Designing a minibinder against a Trichuris suis Pol polyprotein

The target is the retrovirus-related Pol polyprotein from transposon TNT 1-94-like beta-barrel domain-containing protein of Trichuris suis, possibly just one domain of it.

Target sequence: MTNEKGDTTFALFSFRERISANSRKYWCVDSGASSSMSSDRSFFATLSPVKHNVYLADGRHAKVTGIGNGRLTCALSDGKVQHLEVRVVLYVPSLNESLLSVKMLDKAGYEIEIRKGVCTISKRFFTGGSNLLACAKDNGELYELDLVVHRMRSC

Starting binder: SLPRQFFATAYRYVDRIEARHKLARAHPERADEFLTEMIDILREMMAFHDDFVARHPGVNVNAVEVAEAQEDFLQVLQNHRAEVRARQ

Computed backbone of the complex, before any changes:
Amino acid sequence: MTNEKGDTTFALFSFRERISANSRKYWCVDSGASSSMSSDRSFFATLSPVKHNVYLADGRHAKVTGIGNGRLTCALSDGKVQHLEVRVVLYVPSLNESLLSVKMLDKAGYEIEIRKGVCTISKRFFTGGSNLLACAKDNGELYELDLVVHRMRSC
Amino acid sequence: SLPRQFFATAYRYVDRIEARHKLARAHPERADEFLTEMIDILREMMAFHDDFVARHPGVNVNAVEVAEAQEDFLQVLQNHRAEVRARQ
């Protein structure tokens, strides 16, 4: 039972987790990441345990504790909602934000276009058409995905 | 990015609070002092939150959920400090 009366230790743990949970919903498109990675447990529809390390761009390594798949619910500029299936995602609990690997998207057959500070992700059909699935905007460092965020409202 | 900056700053406040919590546990005779410091740091974090939201109204940082977490924790800290003071 968390949040017991007079138990500041549990309350502090809960507070930290609540802050972390609200930050972990950010996904950025990352051309330097060899794998897609997430610290957001709730993203994973499937998650299998693994144990190994991954090296980050800053030279640190981080523990990978799982691998799995999930779906991002993306908001498009025209008001439509689309779903982006993301497979073979490393669960890296120590990450501050989730990373969507350009290399993995390209390998999976997605088309990525960057124009005027906007990054779009589309699926190209063999017939030559494409279906827009996601948009990301330049946040000064990376392209941050526009996601539909489901959150609990309070009065 | 603004959301990244917001949460990076938020994490630094939490780290400062955790450091004082460890001191309060290691030095129970000074618990009032460290709980007061934790409350002061949390109020500074709440002021940062409110200022950020006012200056960046279009930026989604889950402001309602973050504020609820801050208020819930403030209540716990205040109750604990009141209990400590009642035993003096």

Every structure and every effect on binding described here is a computed prediction, not a measurement.

1. How would you characterise the impact of the binder swaps I17V/A69L on the bound state? Result: Its predicted stability is about the same. Binder L69, in helix 3, rests against target F15 and R18 as alanine did, while V17, in helix 1, only grazes target L12. Binder D72 loses its salt bridge to target R18, and binder M45 leaves target I19. The starting design remains the incumbent, the best so far, on which each variant is built.

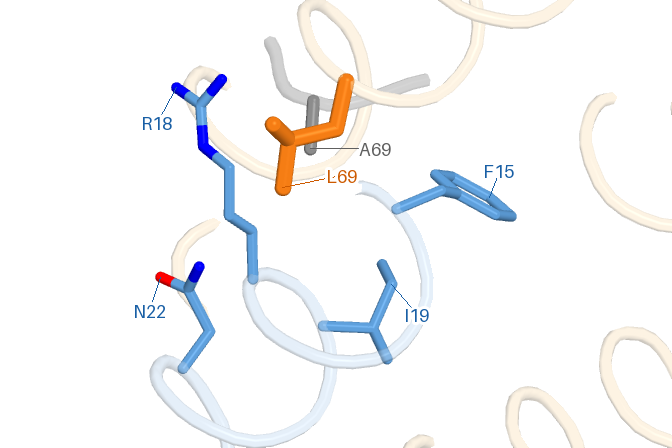
A69L beside target F15, R18, I19 and N22, with the old side chain gray, the new one orange and target residues blue. These views use one predicted model apiece and draw its polar contacts as dashes; the text goes by what most predictions agree on, which may be fewer bonds.

2. What would you expect if Q70M were applied to the binder? Result: Expect roughly unchanged binding. Methionine at this helix 3 position lies against target F15, just as glutamine did. A nonpolar side chain suits an aromatic neighbour, but alone it brings no clear gain, and the swap is not kept.

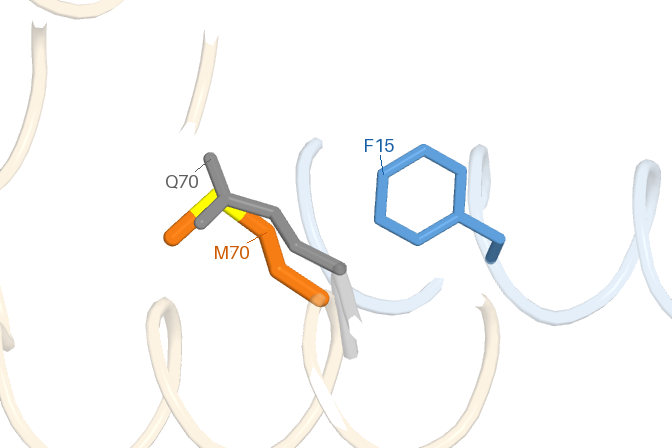
Q70M beside target F15.

3. Does A10V/H21N/A69L hurt or help predicted binding? Result: Neither. In the binder's helix 1, N21 hydrogen-bonds to target T8 and T9 but gives up histidine's packing against T8, T9 and L12, and V10 stays at the edge of target I19. Binder L69 now reaches I19, although binder L42, M45 and D72 lose contacts. Gains and losses may cancel, and the incumbent stands.

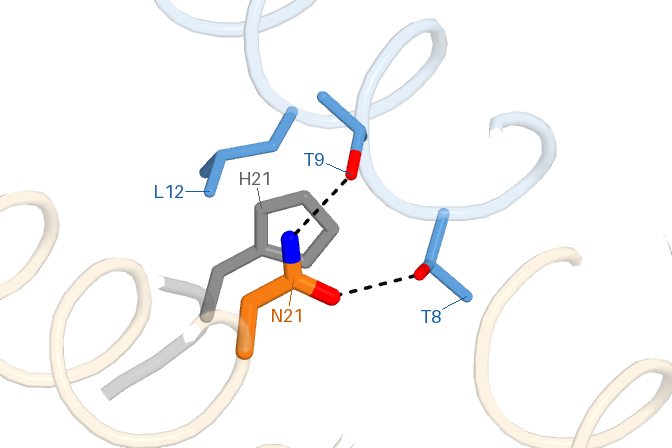
H21N beside target T8, T9 and L12.

4. How does Y11L/E65K/V76L affect the bound state? Result: It is predicted to be essentially unaltered. Binder L11 trades tyrosine's contact with target S20 and hydrogen bond to S23 for packing on I19. In helix 3, K65 loses the contact with target R151, and L76 only skims target A11. The tyrosine hydroxyl looks dispensable, but none of these swaps is retained.

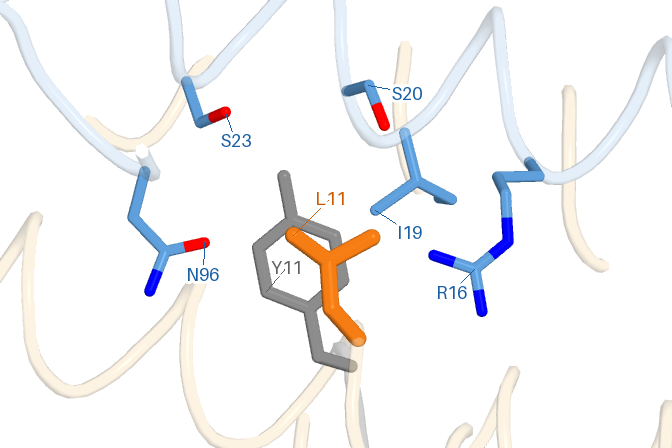
Y11L beside target R16, I19, S20, S23 and N96.

5. What would you expect from E68Q? Result: Expect about the same binding. Glutamate and glutamine at this helix 3 position both merely brush target R18, so removing the charge probably costs little in this pose. The incumbent keeps E68.

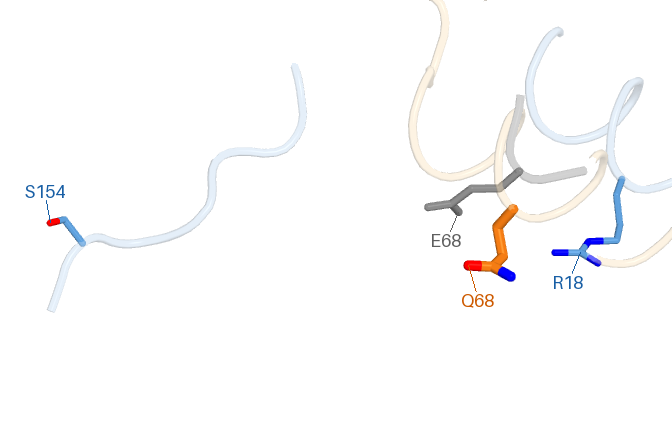
E68Q beside target R18 and S154.

6. Is V14L predicted to hurt or help binding? Result: Neither. The longer side chain in helix 1 keeps valine's contacts with target F15 and R16 and extends to I19. Binder V66 also meets I19, while binder N62 loses a hydrogen bond to the backbone of target N22. The extra packing yields no net benefit, and V14 stays.

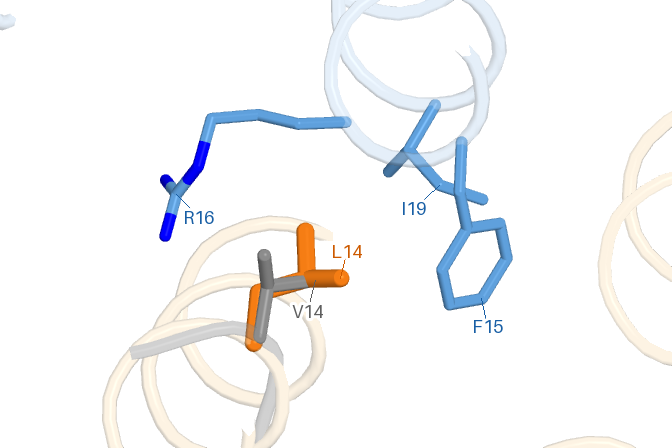
V14L beside target F15, R16 and I19, with the old binder laid onto the new pose.

7. What impact does V59T/E65L have on the bound state? Result: The modelled bound state is stabilised. In the loop before helix 3, binder V59 had no lasting target contact, whereas threonine, similar in shape but with a hydroxyl, hydrogen-bonds to target E144. Binder position 65 moves from target R151 to N22, which binder N62 releases. At the binder's N-terminus, S1 and Q5 gain hydrogen bonds to target E141, and L2 settles against N139. The new polar bonds are a plausible cause, though the swaps are not separated here. This variant becomes the incumbent.

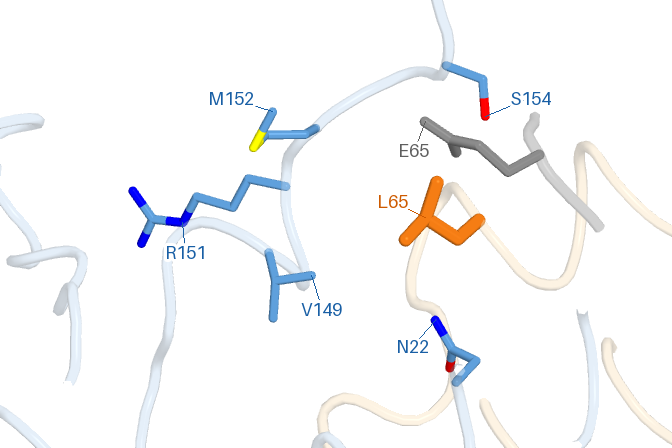
E65L beside target N22, V149, R151, M152 and S154.

8. What would you expect if V14Y/I17D/N60H were applied to the new incumbent? Result: Expect much weaker binding. No reliable pose emerges, so only the old contacts can guide an explanation. Binder N60, in the loop, hydrogen-bonds to target Y26, E144, L145 and D146, an arrangement a histidine ring may not fit. Tyrosine could also crowd target F15 and R16, and aspartate puts a charge near target L12. Any of these could be responsible, and all are dropped.

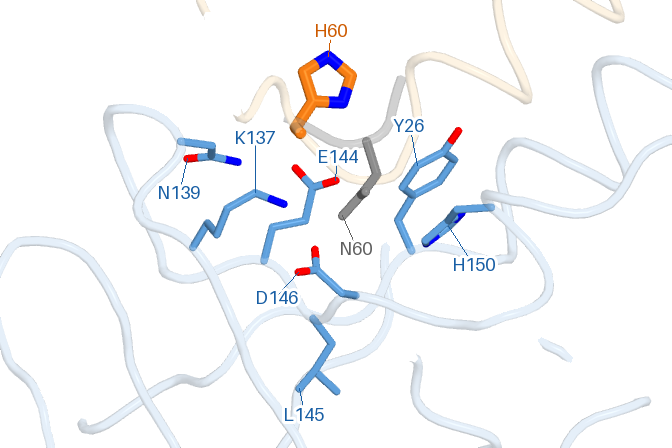
N60H beside target Y26, K137, N139, E144, L145, D146 and H150, with the variant laid onto the earlier design's pose.

9. Does M45W/N60Q/E68I hurt or help binding? Result: It is predicted to hurt badly, and the variant has no dependable placement on the target. Tryptophan adds bulk where M45, in the binder's helix 2, meets target F15. Glutamine keeps N60's amide but holds it one carbon farther out. Isoleucine cannot form the salt bridge to target R153 or the side-chain hydrogen bonds to S154 that E68 makes in this incumbent. The blame cannot be apportioned, and the variant is discarded.

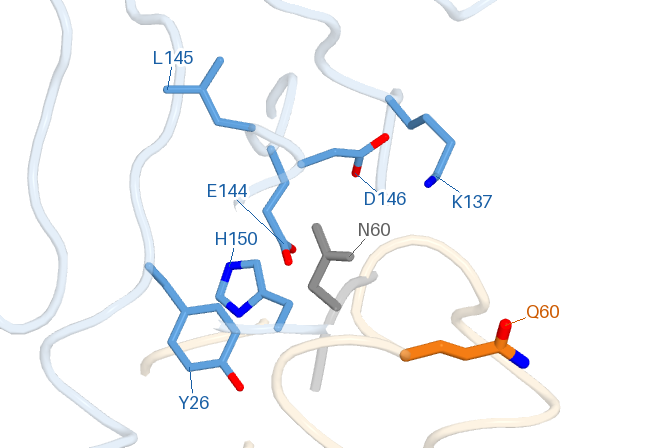
N60Q beside target Y26, K137, E144, L145, D146 and H150, with the variant laid onto the earlier design's pose.

10. How would you characterise the impact of V14L on the current incumbent's bound state? Result: It is predicted to be destabilised. Leucine again adds target I19 to its contacts with F15 and R16. This time binder Y11 loses I19, binder R4 leaves target N96, and binder Q5 loses its bond to target E141, despite some gains elsewhere. A swap that was neutral earlier may now disturb the seating of helix 1. Valine is retained.

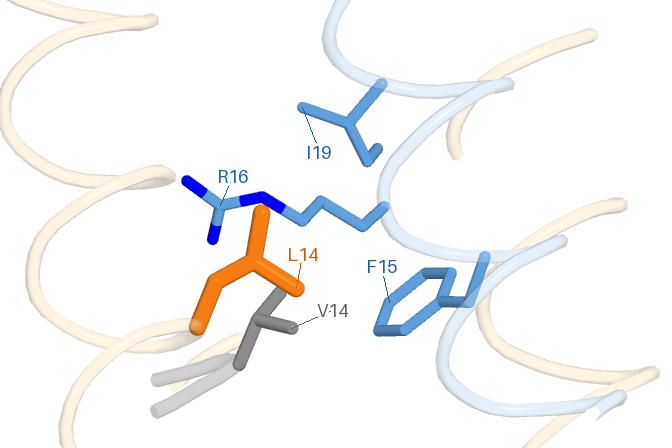
V14L beside target F15, R16 and I19.

11. What would you expect from T59V/E68Q/Q70M? Result: Expect weaker binding, likely. Returning to valine removes the loop's hydrogen bond from position 59 to target E144, and binder Q68 no longer holds target R153 and S154. Binder S1, L2 and Q5 also lose contacts, while M70 still lies on target F15. The lost polar links are the likeliest cause, and E68 now has more to lose than in variant 5. The incumbent stands.

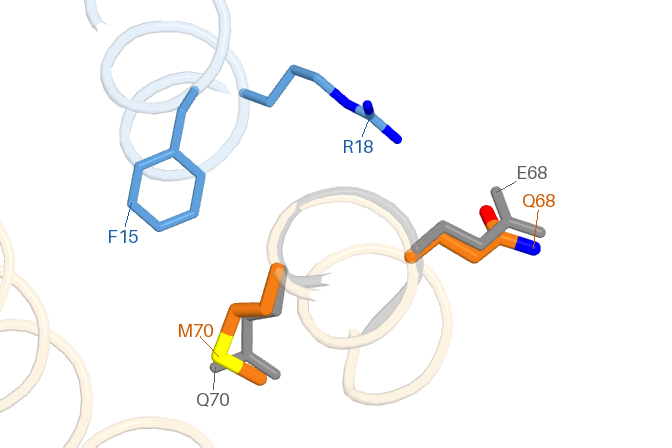
E68Q and Q70M with target F15 and R18, the old binder laid onto the new pose.

12. Does R4P/G58N/A63S hurt or help predicted binding? Result: It hurts. Near the start of helix 1, P4 touches target C28 and E97, where arginine lay against N96. The pose shifts, and binder S1 loses its hydrogen bonds to target E97 and E141. Neither loop residue, N58 or S63, finds a stable partner. Proline's rigid backbone may reposition the N-terminus, though this variant does not isolate it. Nothing is carried forward.

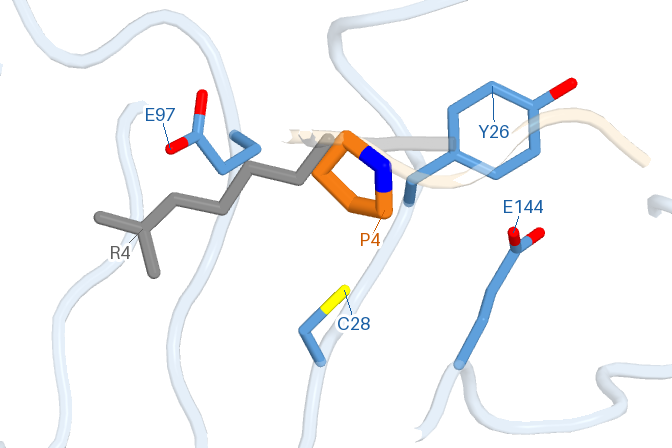
R4P beside target Y26, C28, E97 and E144, with the old binder laid onto the new pose.

13. How does Q5V/I17L/E18K affect the bound state? Result: The modelled bound state is greatly destabilised, leaving no trustworthy pose. All three swaps lie in helix 1. Binder E18 formed a salt bridge with target R16, so lysine would replace attraction with repulsion. Valine cannot supply Q5's hydrogen bond to target E141, while I17L is a mild change at the fringe of target L12. The charge reversal is a reasonable but unproven suspect, and the variant is set aside.

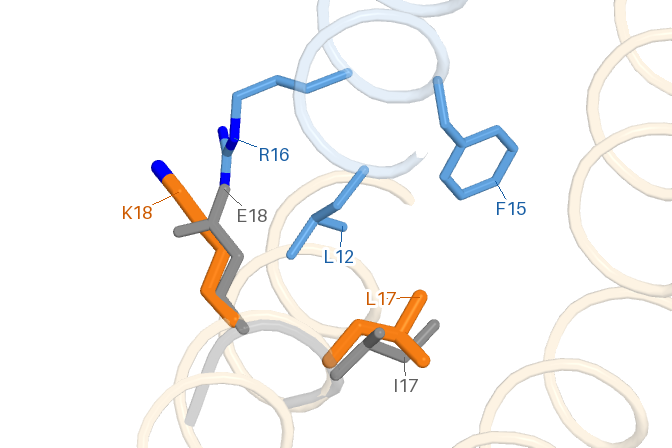
E18K and I17L beside target L12, F15 and R16, with the variant laid onto the earlier design's pose.

14. What would you expect if Y11F/A69L/Q70M were applied? Result: Expect stronger binding, probably. Binder F11 gives up the hydrogen bond to target S23 but packs along I19, S20 and S23. Binder L69 covers target I19 as well as F15 and R18, and M70 stays against F15. Binder D72's salt bridge to target R18 disappears, as do hydrogen bonds from binder H21. A more continuous nonpolar surface over this target helix may outweigh those losses. A69L and Q70M appeared in earlier variants without a gain, so no single swap can claim the credit. All three enter the incumbent.

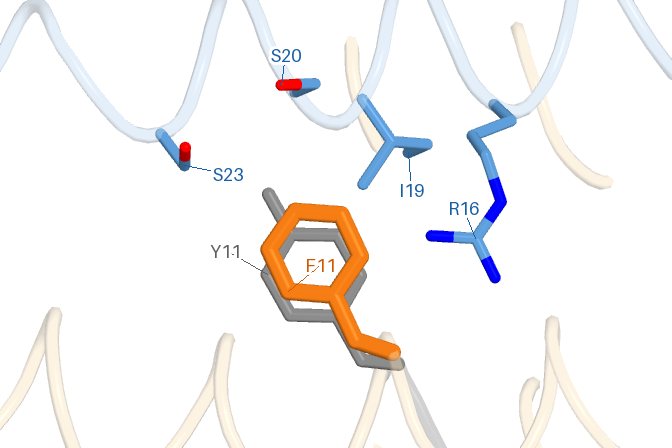
Y11F beside target R16, I19, S20 and S23.

15. Is L2R/E83D predicted to hurt or help binding? Result: It hurts. Binder R2 still touches target N139 but loses leucine's packing and backbone hydrogen bond with E141, despite its complementary charge. Late in helix 3, D83 sits close to the like-charged target E4. The binder's loop also loses hydrogen bonds from T59 and N60. Either swap could contribute, and neither is kept.

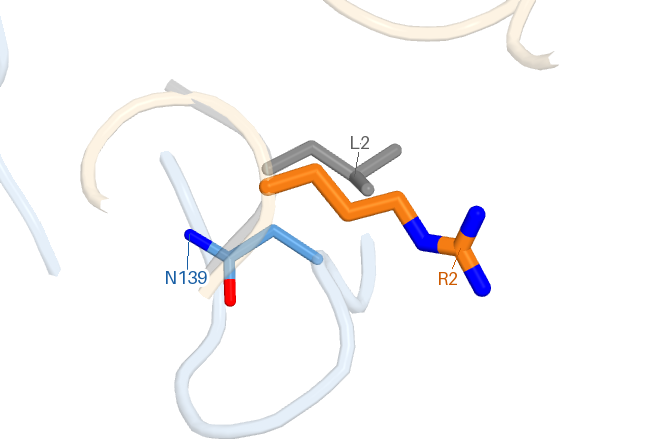
L2R beside target N139, with the old binder laid onto the new pose.

16. What impact does N60L/N79H/E83L have on the bound state? Result: It is predicted to be destabilised. Binder L60 only grazes target Y26, and asparagine's hydrogen bonds to Y26, E144, L145 and D146 are gone, along with binder T59's bond to E144. In helix 3, neither H79 nor L83 engages the target. Losing the loop's polar network is the most plausible explanation, so the incumbent is unchanged.

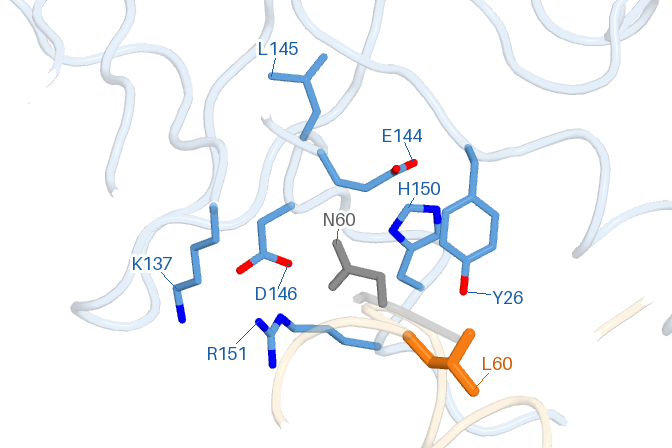
N60L beside target Y26, K137, E144, L145, D146, H150 and R151.

17. What would you expect from G58N alone? Result: Expect stronger binding. The loop glycine only brushed target K137, D138 and N139, whereas asparagine hydrogen-bonds to the backbone of D138, which probably extends the anchor formed by binder T59 and N60. That bond was absent in variant 12, where the accompanying swaps may have masked the benefit. G58N is kept.

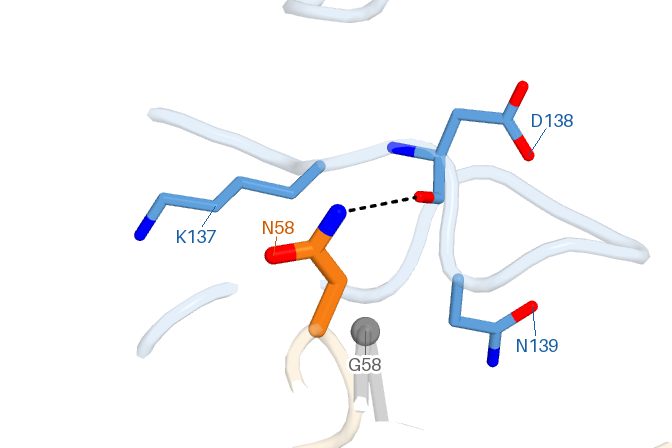
G58N beside target K137, D138 and N139.

The best design is variant 17, which carries Y11F/G58N/V59T/E65L/A69L/Q70M. It has a confidently modelled interface and is predicted to bind far better than the starting design.

Final binder: SLPRQFFATAFRYVDRIEARHKLARAHPERADEFLTEMIDILREMMAFHDDFVARHPNTNVNAVLVAELMEDFLQVLQNHRAEVRARQ

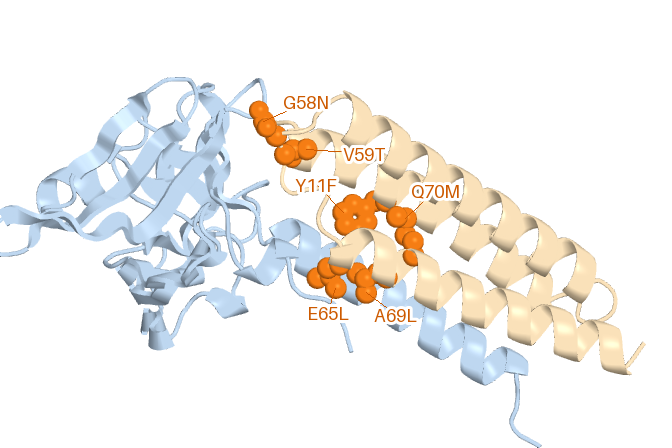
The final complex, with the target pale blue, the binder pale orange and side chains that differ from the start as orange spheres.

The predictions favor a binder that covers the target helix bearing A11, L12, F15 and I19 with nonpolar side chains. Binder F7, F11, V14, L42, M45, L69, M70 and F73 supply this surface, with acidic D15 and E18 pairing with target R16 alongside. More bulk is not automatically useful: leucine at binder position 14 is neutral or harmful, depending on the design.

They also favor small polar side chains in the binder's loop, with N58 bonding to target D138, T59 to E144, and N60 to Y26, E144, L145 and D146. Binder S1, L2 and Q5 hold target E141, and E68 reaches target R153 and S154. Every variant replacing N60 fares worse in the predictions, although each carries other swaps. With the same caveat, they argue against arginine at binder position 2, proline at 4, lysine at 18, large aromatics at 14 or 45, and removing the polar groups of Q5, T59 or, once the loop is anchored, E68.